# Reshaping a nanobody against a Segatella RHS repeat protein

The target is an RHS repeat protein from Segatella, possibly just one domain of it.

Target sequence: MIFCKRHIEYKGKDGVPVTLLWSYNYQCPVMKIVGATYNEMKSLSSYVALLGGRNYLPKSILQSIYDIVRNRACQTTAYVYGDRLNLSSVIEPNGYETRYSYDSEGRLESVEDYLGVLHEYSYNFKRK

The binder is a 118-residue nanobody, numbered sequentially along its chain rather than by an antibody scheme.

Starting sequence: QVQLVETGGGLVQPGGSLKLSCAASGSVSSLGFMGWYRQAPGKQRELVATMDDGETIISEDSVKGRFTISRDNAKNTVYLQMNSLKPEDTAVYYCNANERSPRDREYWGQGTQVTVSS

Predicted complex (target, then binder):
């Protein structure tokens, strides 16, 4: 767990900045941006500075930030979390959303995108 | 379940004003942000302004100074005062609300048309 007042920022292979934005009291990354620094993200949306300390992040607000950022020729990925802070969906840099569904025991049940179901998982005591 | 009902849309001349209202009913005690999105013909829905049950406001730069969001938590109602309206503000305005907990439940109204035309 990181008690940092800020994002994680580092340089990628070609010196390109990579920024991770956090929320849920700094427990969960909610956005990965390749091609922009944290300060550039704050210039694009003033809500960025408030994300880390929030204990919830509405998908519609995350989507709004994503839409602003992706137009800067950045690779931007957004991560949406459900009730148990399990990953509920990912909005890929191309704008498509992959959704993850879980059974009542928290196990991954299906993965689907805008084209339909990519994977389904069945659980019994044996593999299948 | 939460139901959202928008009122206050209409036709107005450029430079005019409108006030939108959105009342929430149902299981409203868990609501966090309430606010407004708009969708113009042929465009994607975009955030206009939203406000949590405290005092945190998020609003689009193009409407800052012209639109004011406010909220009556006792009535579970959010308002959008729209001044200095421009033809580019023409859109269907949707009320949106979300639950405070780490859930992905969001609610949307049916929308109210705002048309700014001479």
């Amino acid at each position: 767990m990181i008690f940092c007042k800020r994002h994680i920022e580092y340089k990628g292979k070609d010196g390109v900045p990579v920024t991770l934005l956090w929320s849920y009291n700094y427990q969960c990354p909610v956005m990965k941006i390749v091609g922009a620094t944290y300060n550039e993200m704050k210039s694009l949306s003033s809500y960025v500075a408030l994300l880390g300390g929030r204990n919830y992040l509405p998908k519609s607000i995350l989507q709004s930030i994503y839409d602003i950022v992706r137009n800067r020729a950045c690779q931007t990925t957004a991560y949406v979390y459900g009730d148990r802070l399990n990953l509920s969906s990912v909005i890929e840099p191309n704008g498509y959303e992959t959704r993850y569904s879980y059974d009542s025991e928290g196990r991954l049940e299906s993965v689907e995108d805008y084209l339909g179901v990519l994977h389904e998982y069945s659980y019994n005591f044996k593999r299948k | 379940q939460v139901q959202l009902v928008e009122t206050g849309g209409g036709l107005v001349q450029p430079g005019g004003s409108l006030k939108l209202s959105c009342a929430a009913s149902g299981s409203v005690s868990s609501l966090g942000f309430m606010g407004w999105y708009r969708q113009a013909p042929g465009k994607q829905r975009e955030l206009v302004a939203t406000m949590d049950d405290g005092e945190t406001i998020i609003s689009e730069d193009s409407v800052k100074g012209r639109f004011t969001i406010s909220r009556d938590n006792a009535k579970n109602t959010v308002y959008l005062q729209m001044n200095s309206l421009k033809p580019e503000d023409t859109a269907v305005y949707y009320c949106n609300a979300n639950e405070r907990s780490p859930r992905d439940r969001e609610y949307w109204g049916q929308g109210t048309q705002v048309t700014v035309s001479s």

The site on the target combines helical residues, including Tyr47, Leu50, Ser60, Ile61 and Ile65, with a loop from Arg54 to Pro58 and another carrying Asp83. All structures and binding effects here are computed, not observed. Each candidate is built from the running best, initially the starting design, and compared with it.

## 1. Positions 33 and 56

With methionine in place of Phe33 (CDR1) and lysine in place of Thr56 (CDR2), the target is predicted to be engaged less well. The original ring rests against the target's Tyr47, Tyr56, Pro58 and Ile61, while the threonine grazes its Arg54. The candidate cannot be placed reliably. Losing the ring or bringing positive charges together could be responsible, and both replacements are dropped.

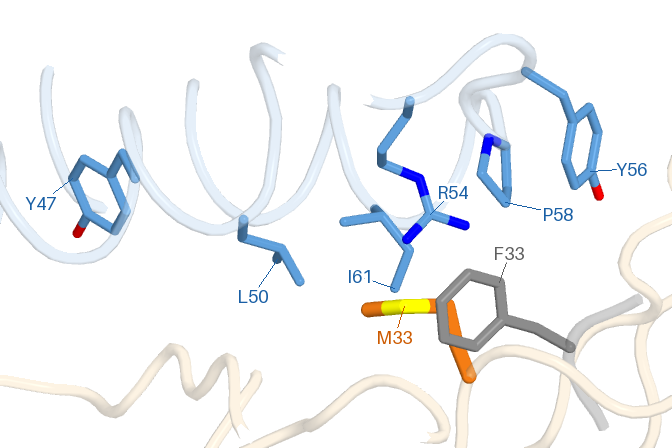
Methionine replaces Phe33 near target Tyr47, Tyr56, Pro58 and Ile61, with the old side chain gray, the new one orange and target residues blue. In every panel, a dashed line is a polar contact in that particular model; the text counts only contacts that most of the models share.

## 2. Positions 98 and 106

Phenylalanine in place of Asn98 and asparagine in place of Glu106, both in CDR3, tentatively reduce predicted binding. Asn98 lies against the target's Pro58, and Glu106 hydrogen-bonds to its Ser60 and the backbone of Lys59 and Ser60. No dependable complex emerges, perhaps because the ring crowds the proline or the shorter, neutral asparagine misses those bonds. Neither is kept.

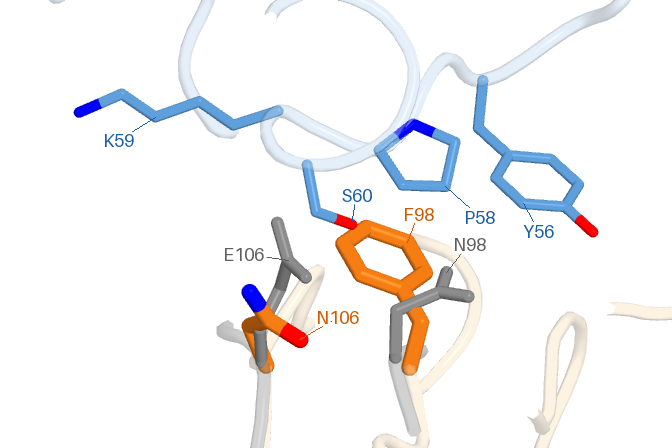
Phe98 and Asn106 are overlaid on the earlier pose near target Pro58, Lys59 and Ser60.

## 3. Positions 33 and 98

Glycine in place of Phe33 and serine in place of Asn98 give a looser modelled hold. Both original side chains touch the target's Pro58, so shrinking them may leave a hollow there. The new binding geometry is uncertain, and the starting design stays.

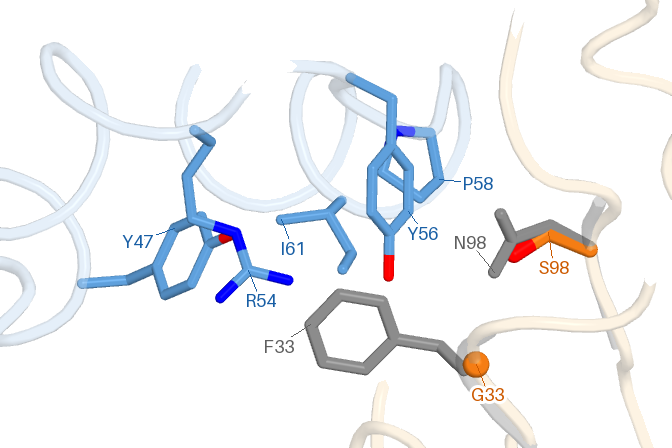
Gly33 and Ser98 are overlaid on the earlier pose near target Tyr56, Pro58 and Ile61.

## 4. Positions 33 and 98

The candidate with tyrosine in place of Phe33 and methionine in place of Asn98 may well bind less tightly, the prediction suggests. Although a ring remains, no trustworthy pose is found. The added hydroxyl or the longer methionine may fit poorly around the target's Pro58, but their effects cannot be separated. Both are discarded.

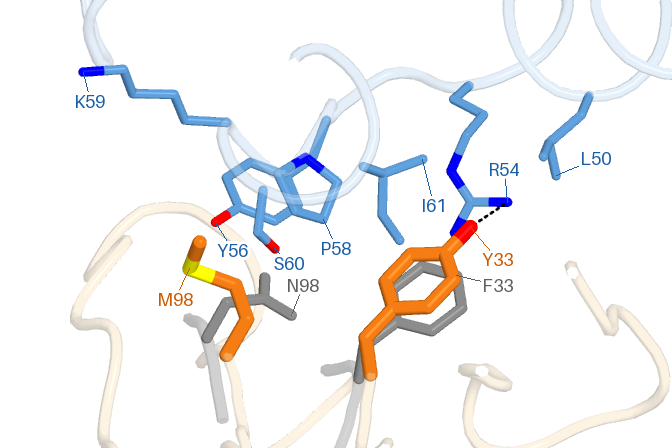
Tyr33 and Met98 are shown near target Tyr56, Pro58 and Ile61.

## 5. Positions 52 and 56

Once threonine stands in place of Asp52 and valine in place of Thr56, both in CDR2, the binder is expected to grip more loosely. Asp52 forms a salt bridge with the target's Arg54, which neither new side chain can supply. That may explain the loss, though the candidate's placement is too uncertain to check. The pair is dropped.

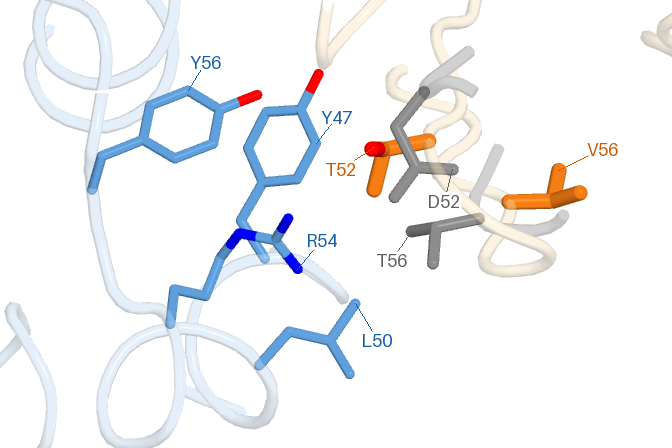
Thr52 and Val56 are shown near target Tyr47, Leu50 and Arg54.

## 6. Positions 56 and 103

With aspartate in place of Thr56 and asparagine in place of Arg103 (CDR3), the target is predicted to be engaged about as well as before. Where threonine only grazes, Asp56 packs against the target's Leu50 and pairs with its Arg54. Asn103, however, gives up arginine's salt bridge and packing with the target's Asp83, and framework Tyr37 loses the target's Ser60. Gains and losses may cancel, and the starting design remains.

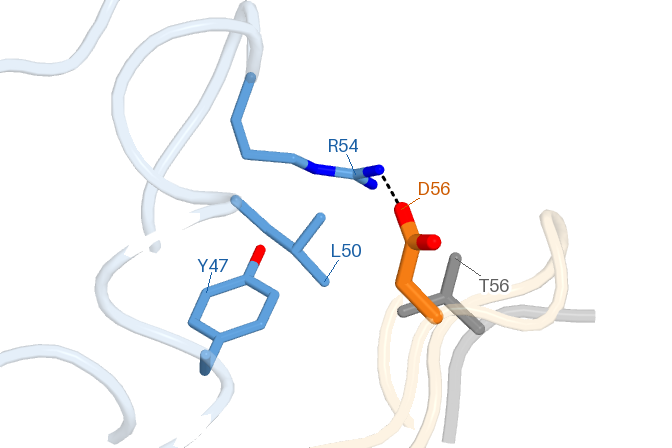
Aspartate replaces Thr56 near target Tyr47, Leu50 and Arg54.

## 7. Positions 54 and 56

Aspartate in place of Gly54 (CDR2) and leucine in place of Thr56 tentatively improve predicted binding. Glycine has no steady contact, whereas the aspartate forms a salt bridge with the target's Arg54. Leucine turns a glancing touch into packing against that arginine and the target's Leu50. Together they plausibly suit a patch that is both charged and greasy.

The pose also shifts: binder Asn98 gains a hydrogen bond to target Ser60 and binder Asp104 meets target Pro58, while binder Phe33 and Tyr37 lose target Tyr47 and Ser60, respectively. This candidate becomes the running best.

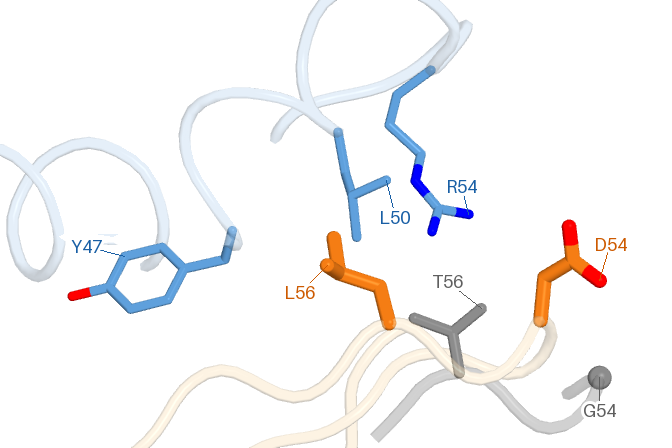
Asp54 and Leu56 are shown near target Tyr47, Leu50 and Arg54.

## 8. Positions 56 and 98

Isoleucine in place of Leu56 and glutamine in place of Asn98 make the computed hold far looser. Earlier branching could disturb leucine's fit against the target's Leu50 and Arg54, and a longer amide could misalign with its Pro58 and Ser60. No credible pose is available to test either idea. The replacements look conservative, yet the pair is costly and is dropped.

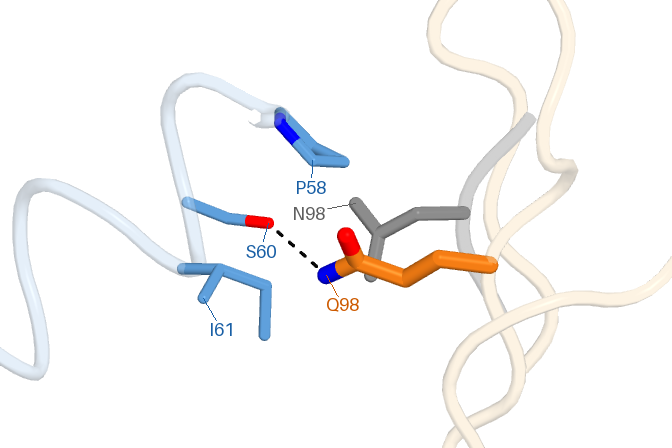
Glutamine replaces Asn98 near target Pro58, Ser60 and Ile61.

## 9. Position 58

By prediction, leucine in place of Ile58 (CDR2) may well bind as tightly as the running best. It keeps the contact with the target's Ile65 but loses Tyr47, which the binder's Phe33 and Leu56 now reach. Binder Arg103 also loses its salt bridge. The hydrophobic packing seems merely redistributed, and isoleucine stays.

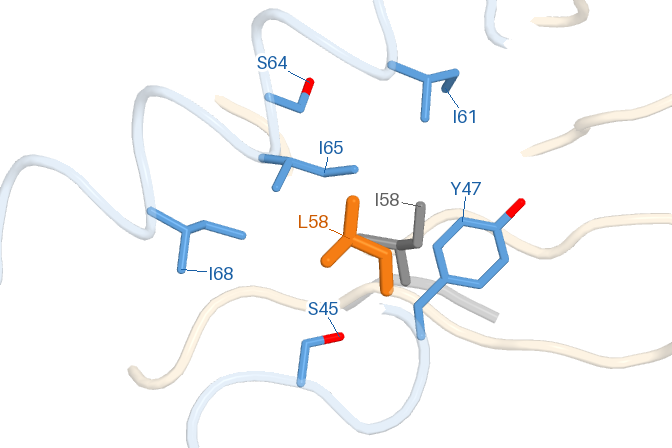
Leucine replaces Ile58 near target Tyr47, Ile61 and Ile65.

## 10. Position 104

Once glycine is in place of Asp104 (CDR3), the binder is expected to grip more tightly. Aspartate lies against the target's Pro58 and Lys59, while glycine makes no lasting contact, so the contacts do not explain the gain. Glycine may let the loop settle more comfortably. It joins the running best.

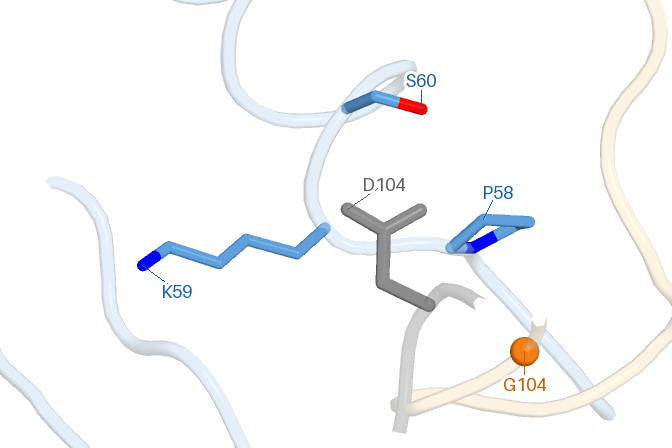
Glycine replaces Asp104 near target Pro58, Lys59 and Ser60.

## 11. Position 101

With tyrosine in place of Ser101 (CDR3), modelled engagement is about the same. Both side chains only brush the target's Tyr56, Pro58 and Asp83, so the ring apparently finds nothing to fill. The binder's Asp54 also loses its salt bridge. Serine stays.

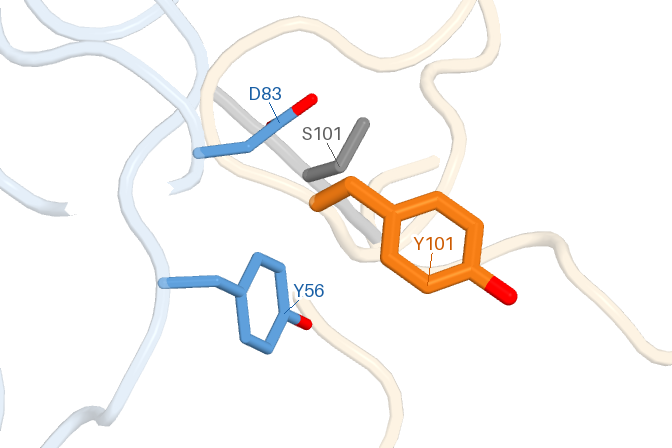
Tyrosine replaces Ser101 near target Tyr56 and Asp83.

## 12. Position 54

Proline in place of Asp54 tentatively reduces predicted binding. The salt bridge to the target's Arg54 disappears, and no steady contact replaces it. Since the previous candidate loses that bridge at little apparent cost, proline's constraint on the backbone may also matter. Aspartate stays.

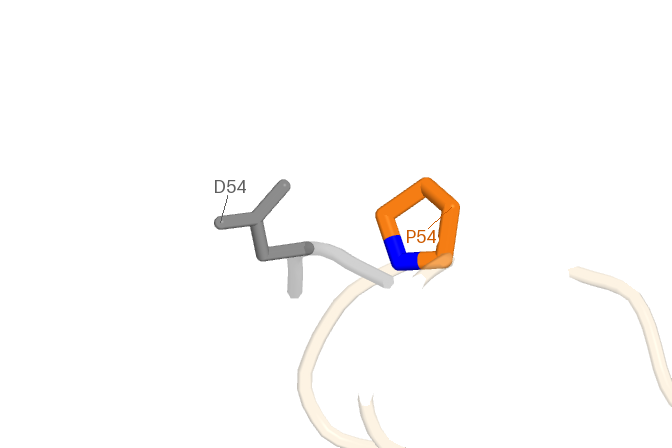
Proline replaces Asp54, with the old binder overlaid on the new pose and no target residue close enough to draw.

## 13. Positions 52 and 99

Threonine in place of Asp52 and valine in place of Glu99 (CDR3) give a firmer predicted hold. Threonine packs against the target's Arg54 instead of pairing with its charge, and valine loses glutamate's faint touch on target Tyr56 and Pro58. Binder Thr50 and Glu106 gain packing on target Ile61 and Ser60, respectively, while binder Asp61 loses a salt bridge to target Arg72.

Thr52 also appears in candidate 5, but here the binder's Asp54 can pair with the arginine, which may make Asp52 dispensable. Neither replacement can take sole credit, and both enter the running best.

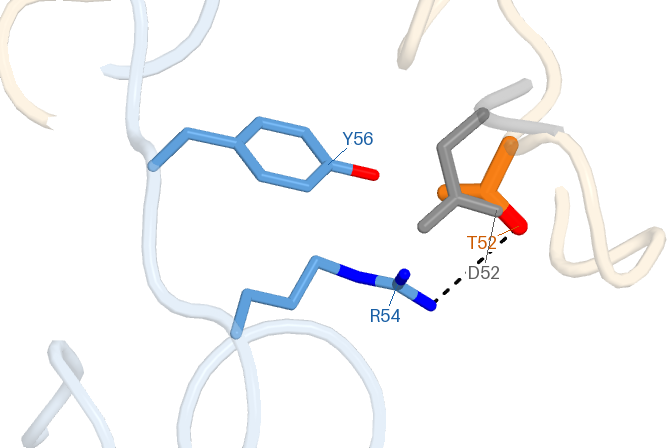
Threonine replaces Asp52 near target Arg54 and Tyr56.

## 14. Position 106

Aspartate in place of Glu106 may well bind as tightly as the running best, according to the prediction. The shorter acid keeps both side-chain and backbone hydrogen bonds to the target's Ser60, which may be this position's main job. Its packing on target Pro58 and Ser60 goes, as does binder Arg103's salt bridge. Glutamate stays.

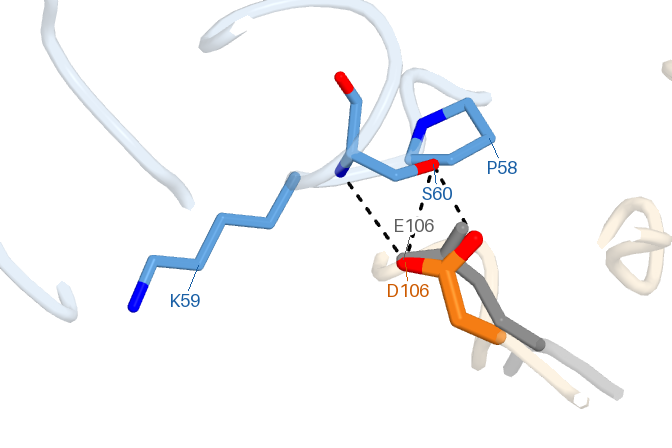
Aspartate replaces Glu106 near target Pro58, Lys59 and Ser60.

## 15. Positions 98 and 102

Once glycine is in place of Asn98 and serine in place of Pro102 (CDR3), the expected grip is far looser. Asn98 rests on the target's Pro58, while Pro102 packs against its Asp83 and makes backbone hydrogen bonds to its Tyr24 and Leu57. The candidate has no convincing pose, possibly because both replacements loosen the loop that presents those bonds. Neither is kept.

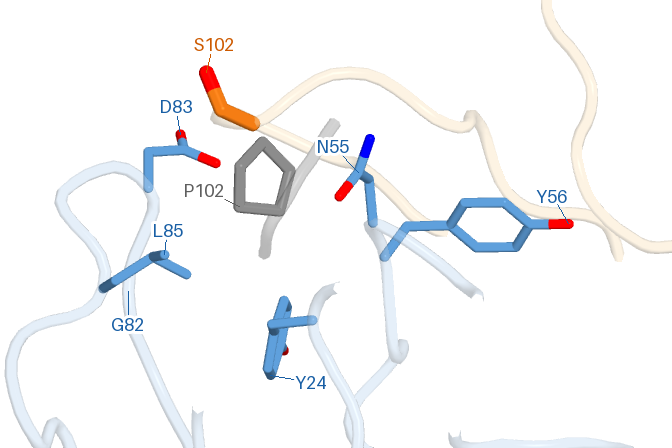
Serine replaces Pro102, overlaid on the earlier pose near target Tyr24, Tyr56 and Asp83.

## What this target wants from a binder

The overall best is candidate 13, carrying Thr52, Asp54, Leu56, Val99 and Gly104. It is predicted to bind far better than the starting design, with moderate confidence in the modelled interface.

Final sequence: QVQLVETGGGLVQPGGSLKLSCAASGSVSSLGFMGWYRQAPGKQRELVATMTDDELIISEDSVKGRFTISRDNAKNTVYLQMNSLKPEDTAVYYCNANVRSPRGREYWGQGTQVTVSS

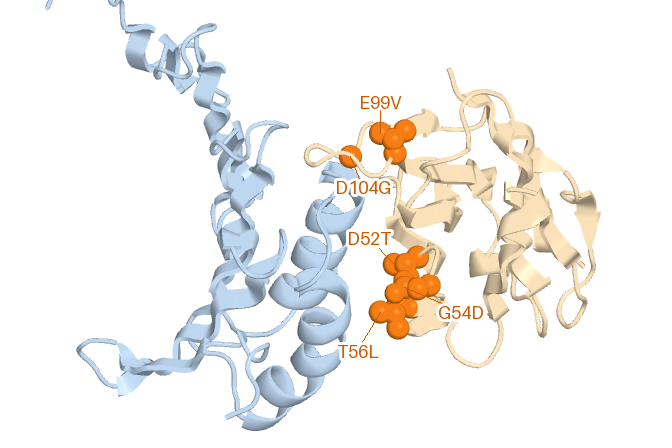
The final complex shows the target in pale blue, the binder in pale orange and the changed side chains as orange spheres.

The predictions favor a hydrophobic core: binder Phe33 against target Leu50, Tyr56, Pro58 and Ile61, leucine at binder position 56 against target Leu50, and isoleucine or leucine at binder position 58 against target Ile65. Beside it, the target's Arg54 is well served by binder Asp54, with Thr52 packed alongside.

In CDR3, they favor Asn98 against target Pro58, Pro102 with its backbone hydrogen bonds, Arg103 facing target Asp83, glycine at 104 and an acid at 106 for target Ser60. Extra bulk at binder position 101 brings no predicted gain.

The predictions argue against proline at binder position 54 and for caution at Phe33, Asn98 and Pro102. Every candidate altering one of those three fares worse, although each carries two replacements, so the individual costs remain unknown.